# Designing a minibinder against a putative Se/S carrier protein-like domain from Eubacterium

Let's start with the chemical problem. The site on this target is a helix lying beside a strand, with loops at the edges. Its middle is greasy, built from methionine, isoleucine, leucine and proline. Around that grease sit charged side chains of both signs, and the strand and a nearby loop offer backbone groups that can take part in hydrogen bonds. A binder has to cover the oily part without stranding the polar part. Which matters more at each position? That is the question to carry through the talk.

The target is a putative Se/S carrier protein-like domain-containing protein from Eubacterium, possibly one domain of a longer chain. Everything here, structures and outcomes alike, is computed; nothing has been measured at the bench.

Target sequence: MRDSDYGIIAFENTHSAMTAERVLTGLLDFILMPTPREIAAGCGIAMRLSLEAVPEALAQLDTAGFDSSLRQAYRIITDDGAPRAEALPG

Our first template is a 91-residue helical minibinder.

Starting binder sequence: PTLREKARRIVRRVKDEGRREIGMKSFEDPEFLRILDRLLEELIDEIEEKGASITWDDSYDFYEREVSPYENQPDFAITIMNVHRVFKKEQ

In silico complex, binder last:
Amino acid sequence: MRDSDYGIIAFENTHSAMTAERVLTGLLDFILMPTPREIAAGCGIAMRLSLEAVPEALAQLDTAGFDSSLRQAYRIITDDGAPRAEALPG
Amino acid sequence: PTLREKARRIVRRVKDEGRREIGMKSFEDPEFLRILDRLLEELIDEIEEKGASITWDDSYDFYEREVSPYENQPDFAITIMNVHRVFKKEQ
Repeated sequence: MRDSDYGIIAFENTHSAMTAERVLTGLLDFILMPTPREIAAGCGIAMRLSLEAVPEALAQLDTAGFDSSLRQAYRIITDDGAPRAEALPG
Repeated sequence: PTLREKARRIVRRVKDEGRREIGMKSFEDPEFLRILDRLLEELIDEIEEKGASITWDDSYDFYEREVSPYENQPDFAITIMNVHRVFKKEQ
């Protein structure tokens, strides 16, 4: 795992992104950003966070009753030029 | 510092972040910036009126009232949400 790699959680719609923001604010560090072009799904709003924080973020969303079908996590691989996205389990 | 001054510092930080770290191309569009700045002033007015008692329900209501007309460009919502998130986190 490279230090420059990071995590993305993409959302199906704006309301799901707003719900995730509400759940995670104060618990984890993240920023909202446009969904990276390497990810062809969702409403255009994504959450960027450290790759190491992704499992805890998903666990917190699950604990809050967040519908897992409304989000998908990715690793953004930053080696050797153009970024790539790799779907993460969970 | 006043709530308005604090909110303006947060707005500047989020705009700089969006421009420099995220690299949102919409920040290069003068029309986008004019609309965004109007929305941010309205958000600052809401923060000042509600004070530290601003709730997540208040934020949802603000979005539906002021931001949702611009839903075809998600960068408006992204920026507004980041300002509100930082404000909430730092209260």

In its modelled complex, binder helices 1, 3 and 4 do most of the work. Binder Ile22 and Ile78 cover the greasy strand, Tyr60 and Tyr63 lie against target Met18, and Lys89 pairs with target Asp29. Each trial changes the current template, and I name the swaps before the result, so you can place your bet.

## Trial 1: Tyr60 to Leu with Ile78 to Phe

Two swaps on the binder. Tyr60, in helix 3, rests on target Met18. Ile78, in helix 4, nestles among target Leu32, Met33, Pro34 and Ile45.

Binding after this pair of swaps is predicted to be far weaker, so the template stays. The model finds no dependable placement for the new side chains. Leucine lacks tyrosine's ring and hydroxyl, while phenylalanine puts a flat ring where a compact branched chain was. Either could hurt, and this trial can't separate them.

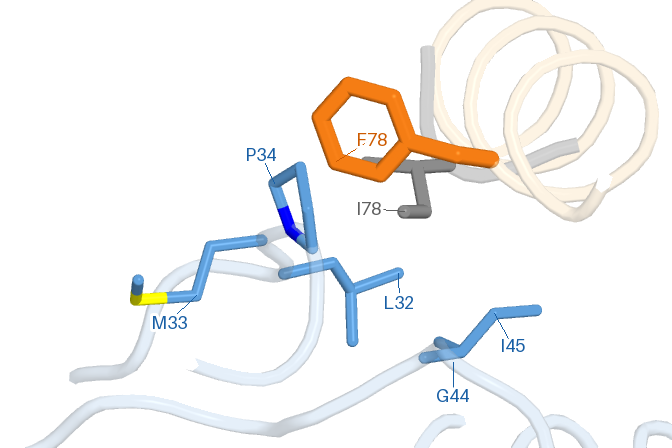
Ile78 to Phe near target Leu32, Met33, Pro34, Gly44 and Ile45, with the old side chain gray, the new one orange and the target blue. Here and below, any dashes link polar atoms that lie close in one sampled model; the text counts only contacts that most of the models share.

## Trial 2: Ala77 to Gly

Next door in helix 4, binder Ala77 only grazes target Ile45. The swap removes a single methyl group.

After Ala77 to Gly, the binder likely binds much more loosely, and the template is kept. The complex is no longer placed with confidence, so there are no new contacts to read. So slight a touch doesn't explain so large a loss.

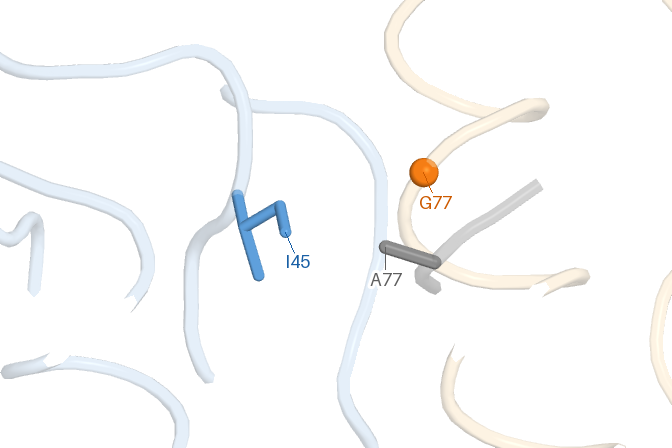
Ala77 to Gly, shown beside target Ile45.

## Trial 3: Asn82 to Val with Lys89 to Thr

Both residues are in helix 4. Binder Asn82 lies against target Leu32 and its side chain hydrogen-bonds to that residue's backbone. Binder Lys89 forms a salt bridge with target Asp29.

In simulations of the complex with the target, this double variant is predicted to bind far less favorably than the template, which carries on unchanged. Its pose is uncertain. Valine can't make a side-chain hydrogen bond, and threonine has no charge to offer Asp29. Both losses are plausible causes, but they arrive together.

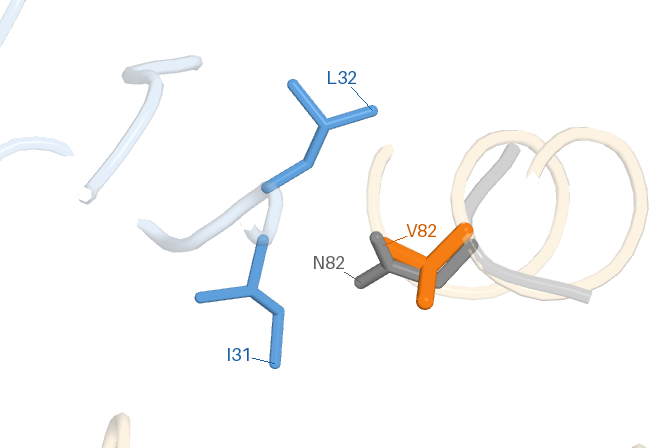
Asn82 to Val, laid onto the earlier design's pose, with target Ile31 and Leu32.

## Trial 4: Lys88 to Ile

Binder Lys88 is also in helix 4, but it has no steady contact with the target. The swap trades a charged chain for a greasy one.

In this model, Lys88 to Ile appears to leave the binder much worse at binding the target, and the swap is dropped. No trustworthy arrangement emerges for the isoleucine. Since the lysine has no steady hold on the target, the contacts give no reason.

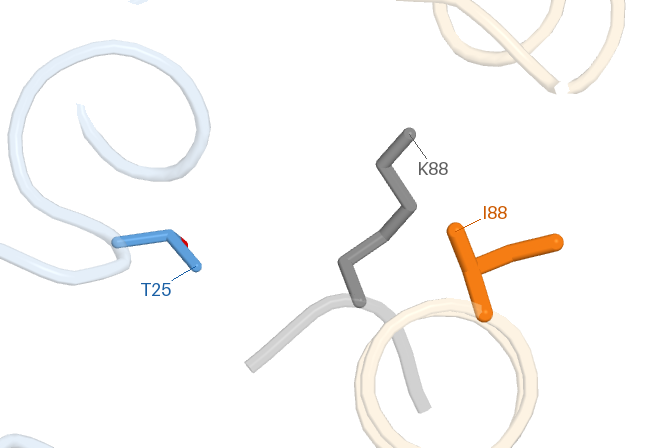
Lys88 to Ile, with target Thr25 drawn.

## Trial 5: Asn82 to Met

Back to binder Asn82, this time alone. Recall its two jobs: touching target Leu32 and hydrogen-bonding to that residue's backbone. Methionine is longer and greasier, and the neighborhood is greasy too. Does that help?

Asn82 to Met is predicted to weaken binding severely, so asparagine stays in the template. The model can't settle the new side chain. The likely reason is the lost hydrogen bond: methionine can add oily surface, but its side chain can't replace that polar link.

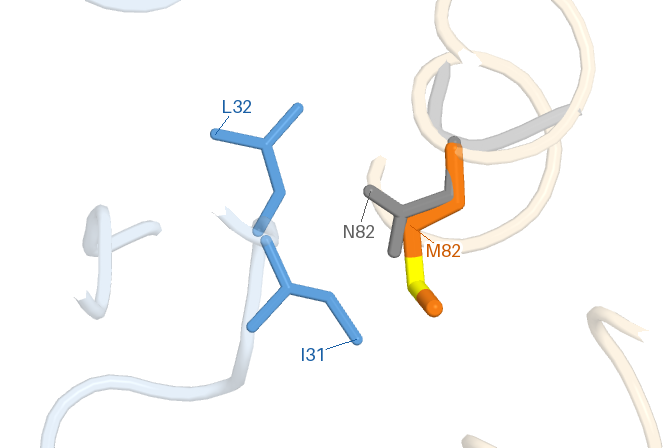
Asn82 to Met, laid onto the earlier design's pose, near target Ile31 and Leu32.

## Trial 6: Arg85 to Leu

Further along helix 4, binder Arg85 reaches target Glu21, Thr25 and Phe30, and its side chain hydrogen-bonds to the backbone of Phe30. Leucine is shorter and uncharged.

Binding after Arg85 to Leu is predicted to be far weaker, and the template stands. No reliable new contacts appear. Leucine gives up both the hydrogen bond and the positive charge near Glu21, which probably accounts for much of the loss.

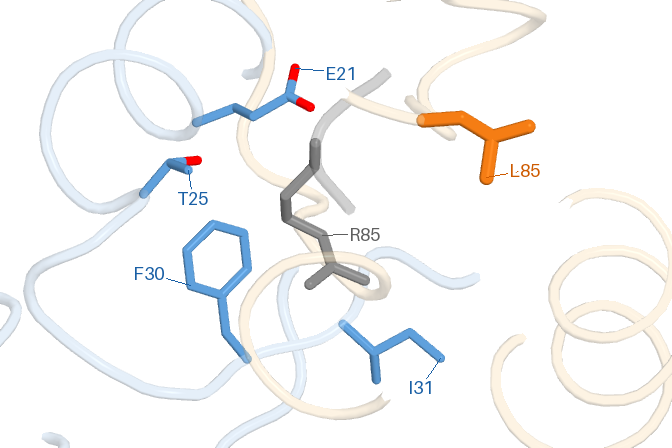
Arg85 to Leu, laid onto the earlier design's pose, with target Glu21, Thr25, Phe30 and Ile31.

## Trial 7: Tyr63 to Ser with Ile78 to Leu

Binder Tyr63, in helix 3, covers target Thr14 and Met18. Ile78 still sits among Leu32, Met33, Pro34 and Ile45. One swap is drastic; the other only moves a branch point.

After these two swaps, the binder likely binds much more loosely, and neither is kept. The model offers no firm pose. Serine is small and polar, so losing the tyrosine's broad ring over Met18 is a reasonable suspect. The leucine's share remains unknown.

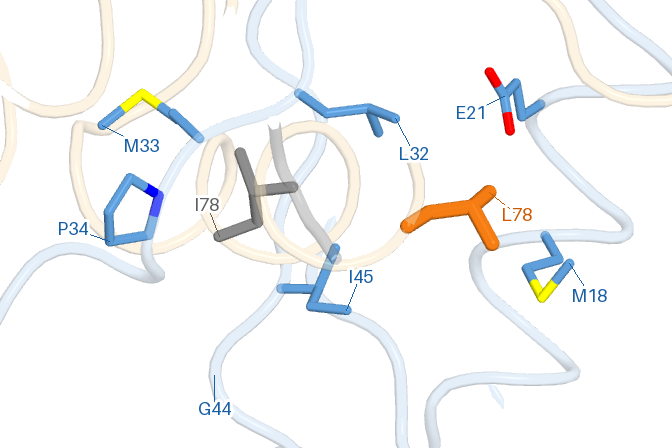
Ile78 to Leu, laid onto the earlier design's pose, among target residues including Leu32, Met33, Pro34 and Ile45.

## Trial 8: Glu49 to Arg with Ala77 to Gly

Ala77 to Gly returns, now with a partner. Binder Glu49, in helix 2, has no steady contact with the target, and Ala77 just brushes Ile45. The new swap reverses a charge away from the interface.

In simulations of the complex with the target, this double variant is predicted to bind more favorably than the template. Both swaps are carried forward, so the template now has Arg49 and Gly77. Neither new residue holds a steady target contact, so the interface doesn't explain the gain. Glycine alone did badly on this same background, which suggests the arginine matters, though it is never tested by itself.

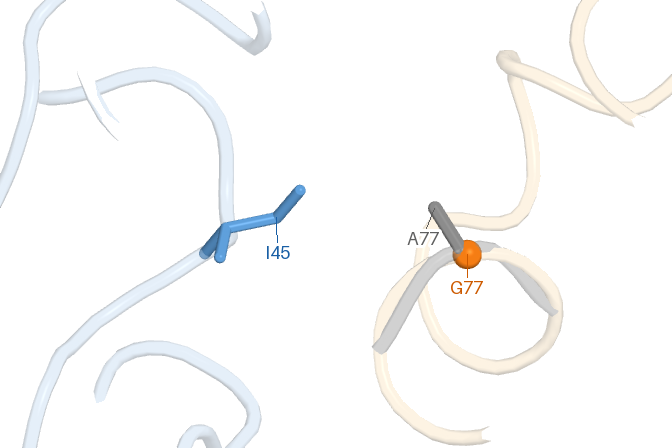
Ala77 to Gly in the double variant, with target Ile45.

## Trial 9: Glu64 to Asp

Binder Glu64 is in helix 3 with no steady target contact. Aspartate keeps the negative charge and is one carbon shorter.

In this model, Glu64 to Asp appears to leave the binder much worse at binding the target, and the template doesn't change. The complex loses its well-defined placement. It's a small swap with a large predicted cost, and the contacts don't tell us why.

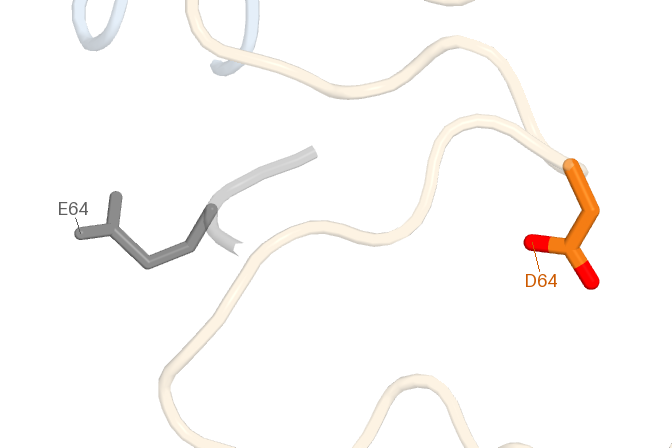
Glu64 to Asp, laid onto the earlier design's pose, with no target residue close enough to be drawn.

## Trial 10: Tyr60 to Phe

In the current template, binder Tyr60 both touches target Met18 and hydrogen-bonds through its side chain to that residue's backbone. Phenylalanine keeps the ring and drops only the hydroxyl, so this is a clean question.

Tyr60 to Phe is predicted to weaken binding severely, and tyrosine remains. The phenylalanine has no confidently modelled contacts. The ring is still there, so the missing hydroxyl, and the hydrogen bond with it, is the natural suspect.

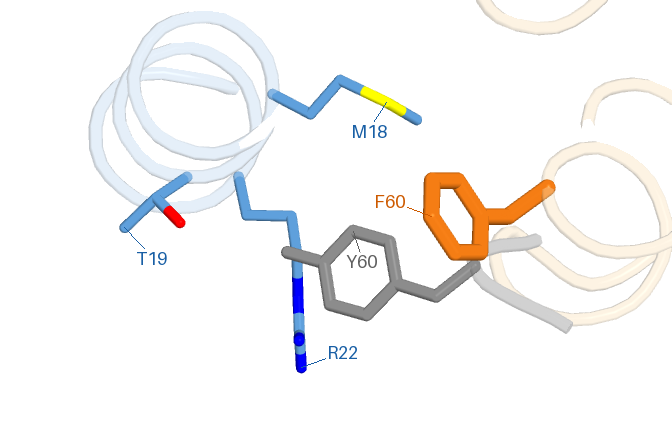
Tyr60 to Phe, with target Met18, Thr19 and Arg22.

## Trial 11: Glu17 to Arg

Over to helix 1, where binder Glu17 lies against target Ile31. The swap turns a negative side chain into a longer, positive one.

Binding after Glu17 to Arg is predicted to be far weaker, so the glutamate is retained. This time the pose can be read: Arg17 still touches Ile31. The listed contact survives while the predicted binding collapses, so that contact can't explain the result.

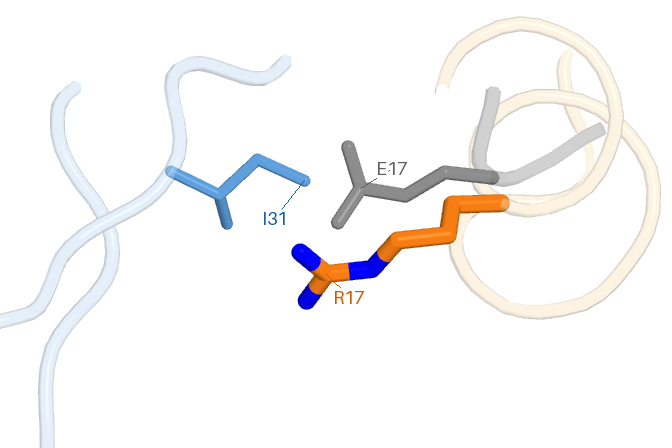
Glu17 to Arg, beside target Ile31.

## Trial 12: Glu17 to Asp with Ile78 to Phe

Binder Glu17 again, now keeping its charge but losing length. Alongside it, Ile78 gives up its place among Leu32, Met33, Pro34 and Ile45 to phenylalanine once more.

After this pair of swaps, the binder likely binds much more loosely, and both are set aside. Neither new side chain gets a dependable position. The bulkier aromatic ring may suit the isoleucine's spot poorly, but the shortened acid could also contribute.

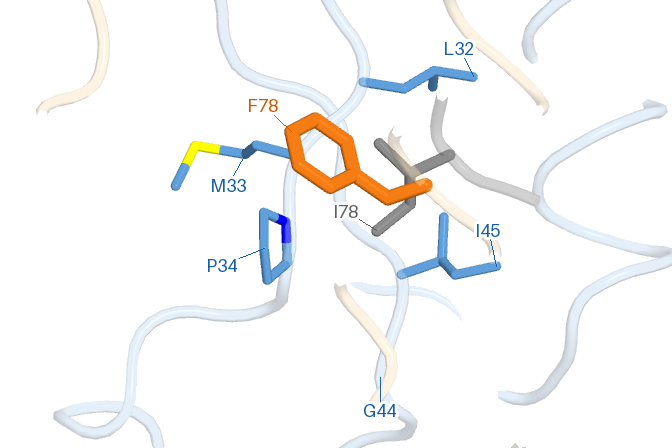
Ile78 to Phe in the double variant, with target Leu32, Met33, Pro34, Gly44 and Ile45.

## Trial 13: Ile78 to Phe with Asn82 to Leu

Two helix 4 neighbors change together. Binder Ile78 fills the greasy patch, and Asn82 touches Leu32 while hydrogen-bonding to its backbone. Both replacements are hydrophobic.

In simulations of the complex with the target, this double variant is predicted to bind far less favorably than the template, which is kept. No settled contacts come out. Leucine, like valine and methionine before it, can't supply asparagine's side-chain hydrogen bond. That probably hurts, though the phenylalanine's part is tangled up with it.

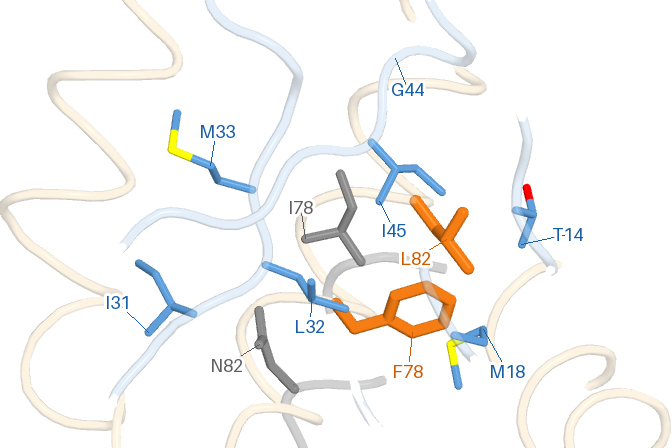
Ile78 to Phe and Asn82 to Leu, near target residues including Met18, Leu32, Met33 and Ile45.

## Trial 14: Pro74 to Thr

Binder Pro74, in helix 4, rests against target Gly44. Threonine is of similar size but carries a hydroxyl.

In this model, Pro74 to Thr appears to leave the binder much worse at binding the target, and proline stays. The threonine's placement is unresolved. One modest inference is that a polar side chain is a poorer match here than proline's nonpolar ring.

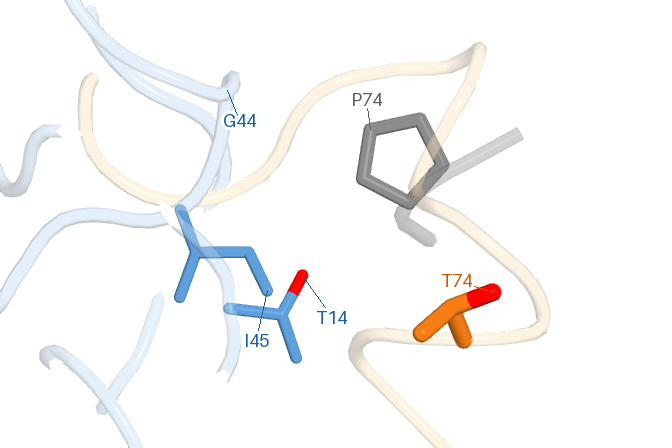
Pro74 to Thr, laid onto the earlier design's pose, with target Thr14, Gly44 and Ile45.

## Trial 15: Tyr60 to Glu with Val86 to Lys

Binder Tyr60 has its ring on target Met18 and its hydrogen bond to the Met18 backbone. Val86, in helix 4, has no steady target contact. Both swaps bring in charge.

These two swaps together are predicted to weaken binding severely, and the template survives intact. Again the model commits to no arrangement. Glutamate replaces an aromatic ring with a charged chain beside greasy Met18, a likely mismatch. Lysine's effect can't be separated.

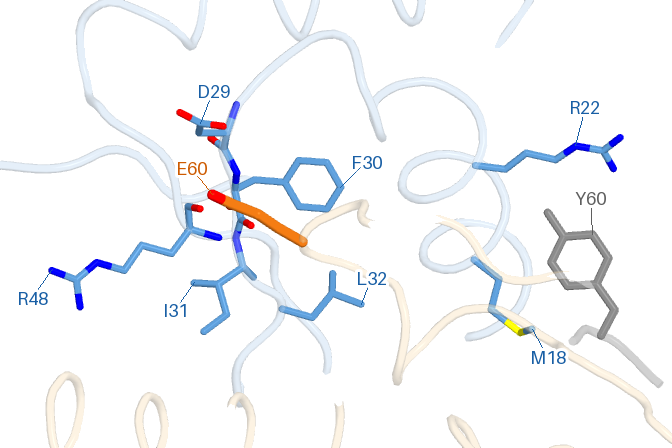
Tyr60 to Glu, laid onto the earlier design's pose, near target residues including Met18 and Arg22.

## Trial 16: Gly18 to Leu

Binder Gly18, in helix 1, has no steady target contact. It follows Glu17, which touches Ile31. The swap adds a greasy side chain where there was none.

Binding after Gly18 to Leu is predicted to be stronger, and Leu18 joins the template. It now lies against target Ile31. The probable reason is simple: hydrophobic surface meets hydrophobic surface.

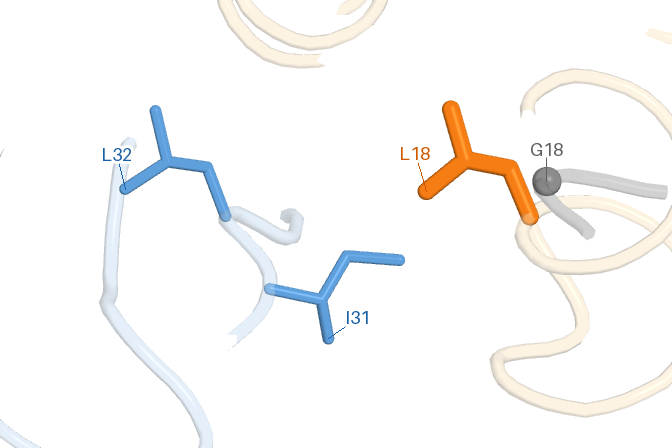
Gly18 to Leu, with target Ile31 and Leu32.

## Trial 17: Asp61 to Arg

Binder Asp61 is in helix 3, without a steady target contact. The swap reverses its charge.

After Asp61 to Arg, the binder likely binds about as before, so the template keeps its aspartate. The arginine makes no steady target contact either, which fits the flat result.

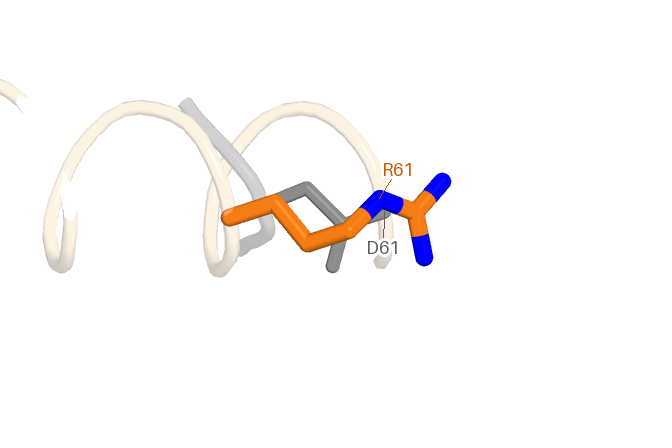
Asp61 to Arg, with no target residue close enough to be drawn.

## Trial 18: Glu28 to Gln

Binder Glu28 sits in a loop, with no steady target contact. Glutamine has nearly the same shape without the charge.

In simulations of the complex with the target, the Glu28 to Gln variant is predicted to bind about as favorably as the template, and the swap isn't adopted. The glutamine makes no steady contact either, so a charge here seems to matter little.

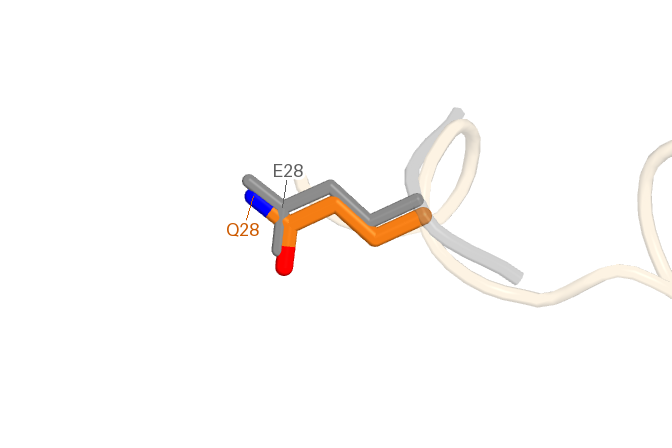
Glu28 to Gln, with no target residue close enough to be drawn.

## Trial 19: Asp57 to Thr

Binder Asp57, in helix 3, forms a salt bridge with target Arg22 in the current template. Threonine is polar but uncharged.

In this model, Asp57 to Thr appears to leave the binder much worse at binding the target, and aspartate stays. The new pose is not reliable. Threonine has no negative charge to pair with Arg22, and that is the likeliest cause.

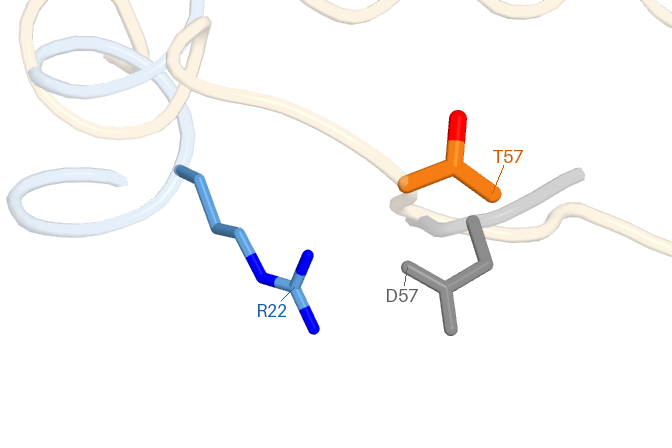
Asp57 to Thr, laid onto the earlier design's pose, with target Arg22.

## The design that stands at the end

The overall best is the template from the Gly18 to Leu trial. It carries Leu18, Arg49 and Gly77, and it is predicted to bind far more strongly than the starting design.

Final binder sequence: PTLREKARRIVRRVKDELRREIGMKSFEDPEFLRILDRLLEELIDEIERKGASITWDDSYDFYEREVSPYENQPDFGITIMNVHRVFKKEQ

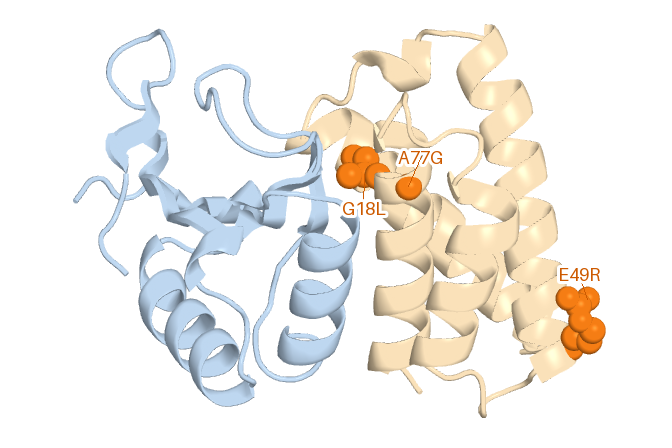
The whole final complex, with the target pale blue, the binder pale orange, and the side chains that differ from the start as orange spheres.

## What this target wants from a binder

The predictions favor a greasy core with precise polar contacts around it. On the binder, Ile22, Met24, Ile78 and Met81 cover the target's hydrophobic strand and the helix beside it, and Leu18 adds useful cover over Ile31. Keep Ile78: phenylalanine and leucine there both appear only in losing combinations, so the doubt about each remains.

Grease alone isn't enough. Position 82 favors asparagine, whose side chain hydrogen-bonds to the Leu32 backbone; methionine is predicted to lose there alone, and valine and leucine in company. Position 60 favors tyrosine, ring and hydroxyl together. Position 85 favors arginine, and position 74 favors proline against Gly44. Tyr63 looks worth keeping over Met18, though its only test came with a second swap.

Match the charges as well. The predictions support Asp57 facing target Arg22, while Lys89 facing Asp29 makes sense but was never tested alone. At position 17, keep glutamate; arginine is predicted to be costly even while touching Ile31.

Finally, be careful away from the interface. Positions 28 and 61 tolerate their swaps, but Lys88 to Ile and Glu64 to Asp are predicted to be costly for reasons the contacts don't show. And Gly77 is favored only alongside Arg49, a reminder that a swap's value can depend on its background.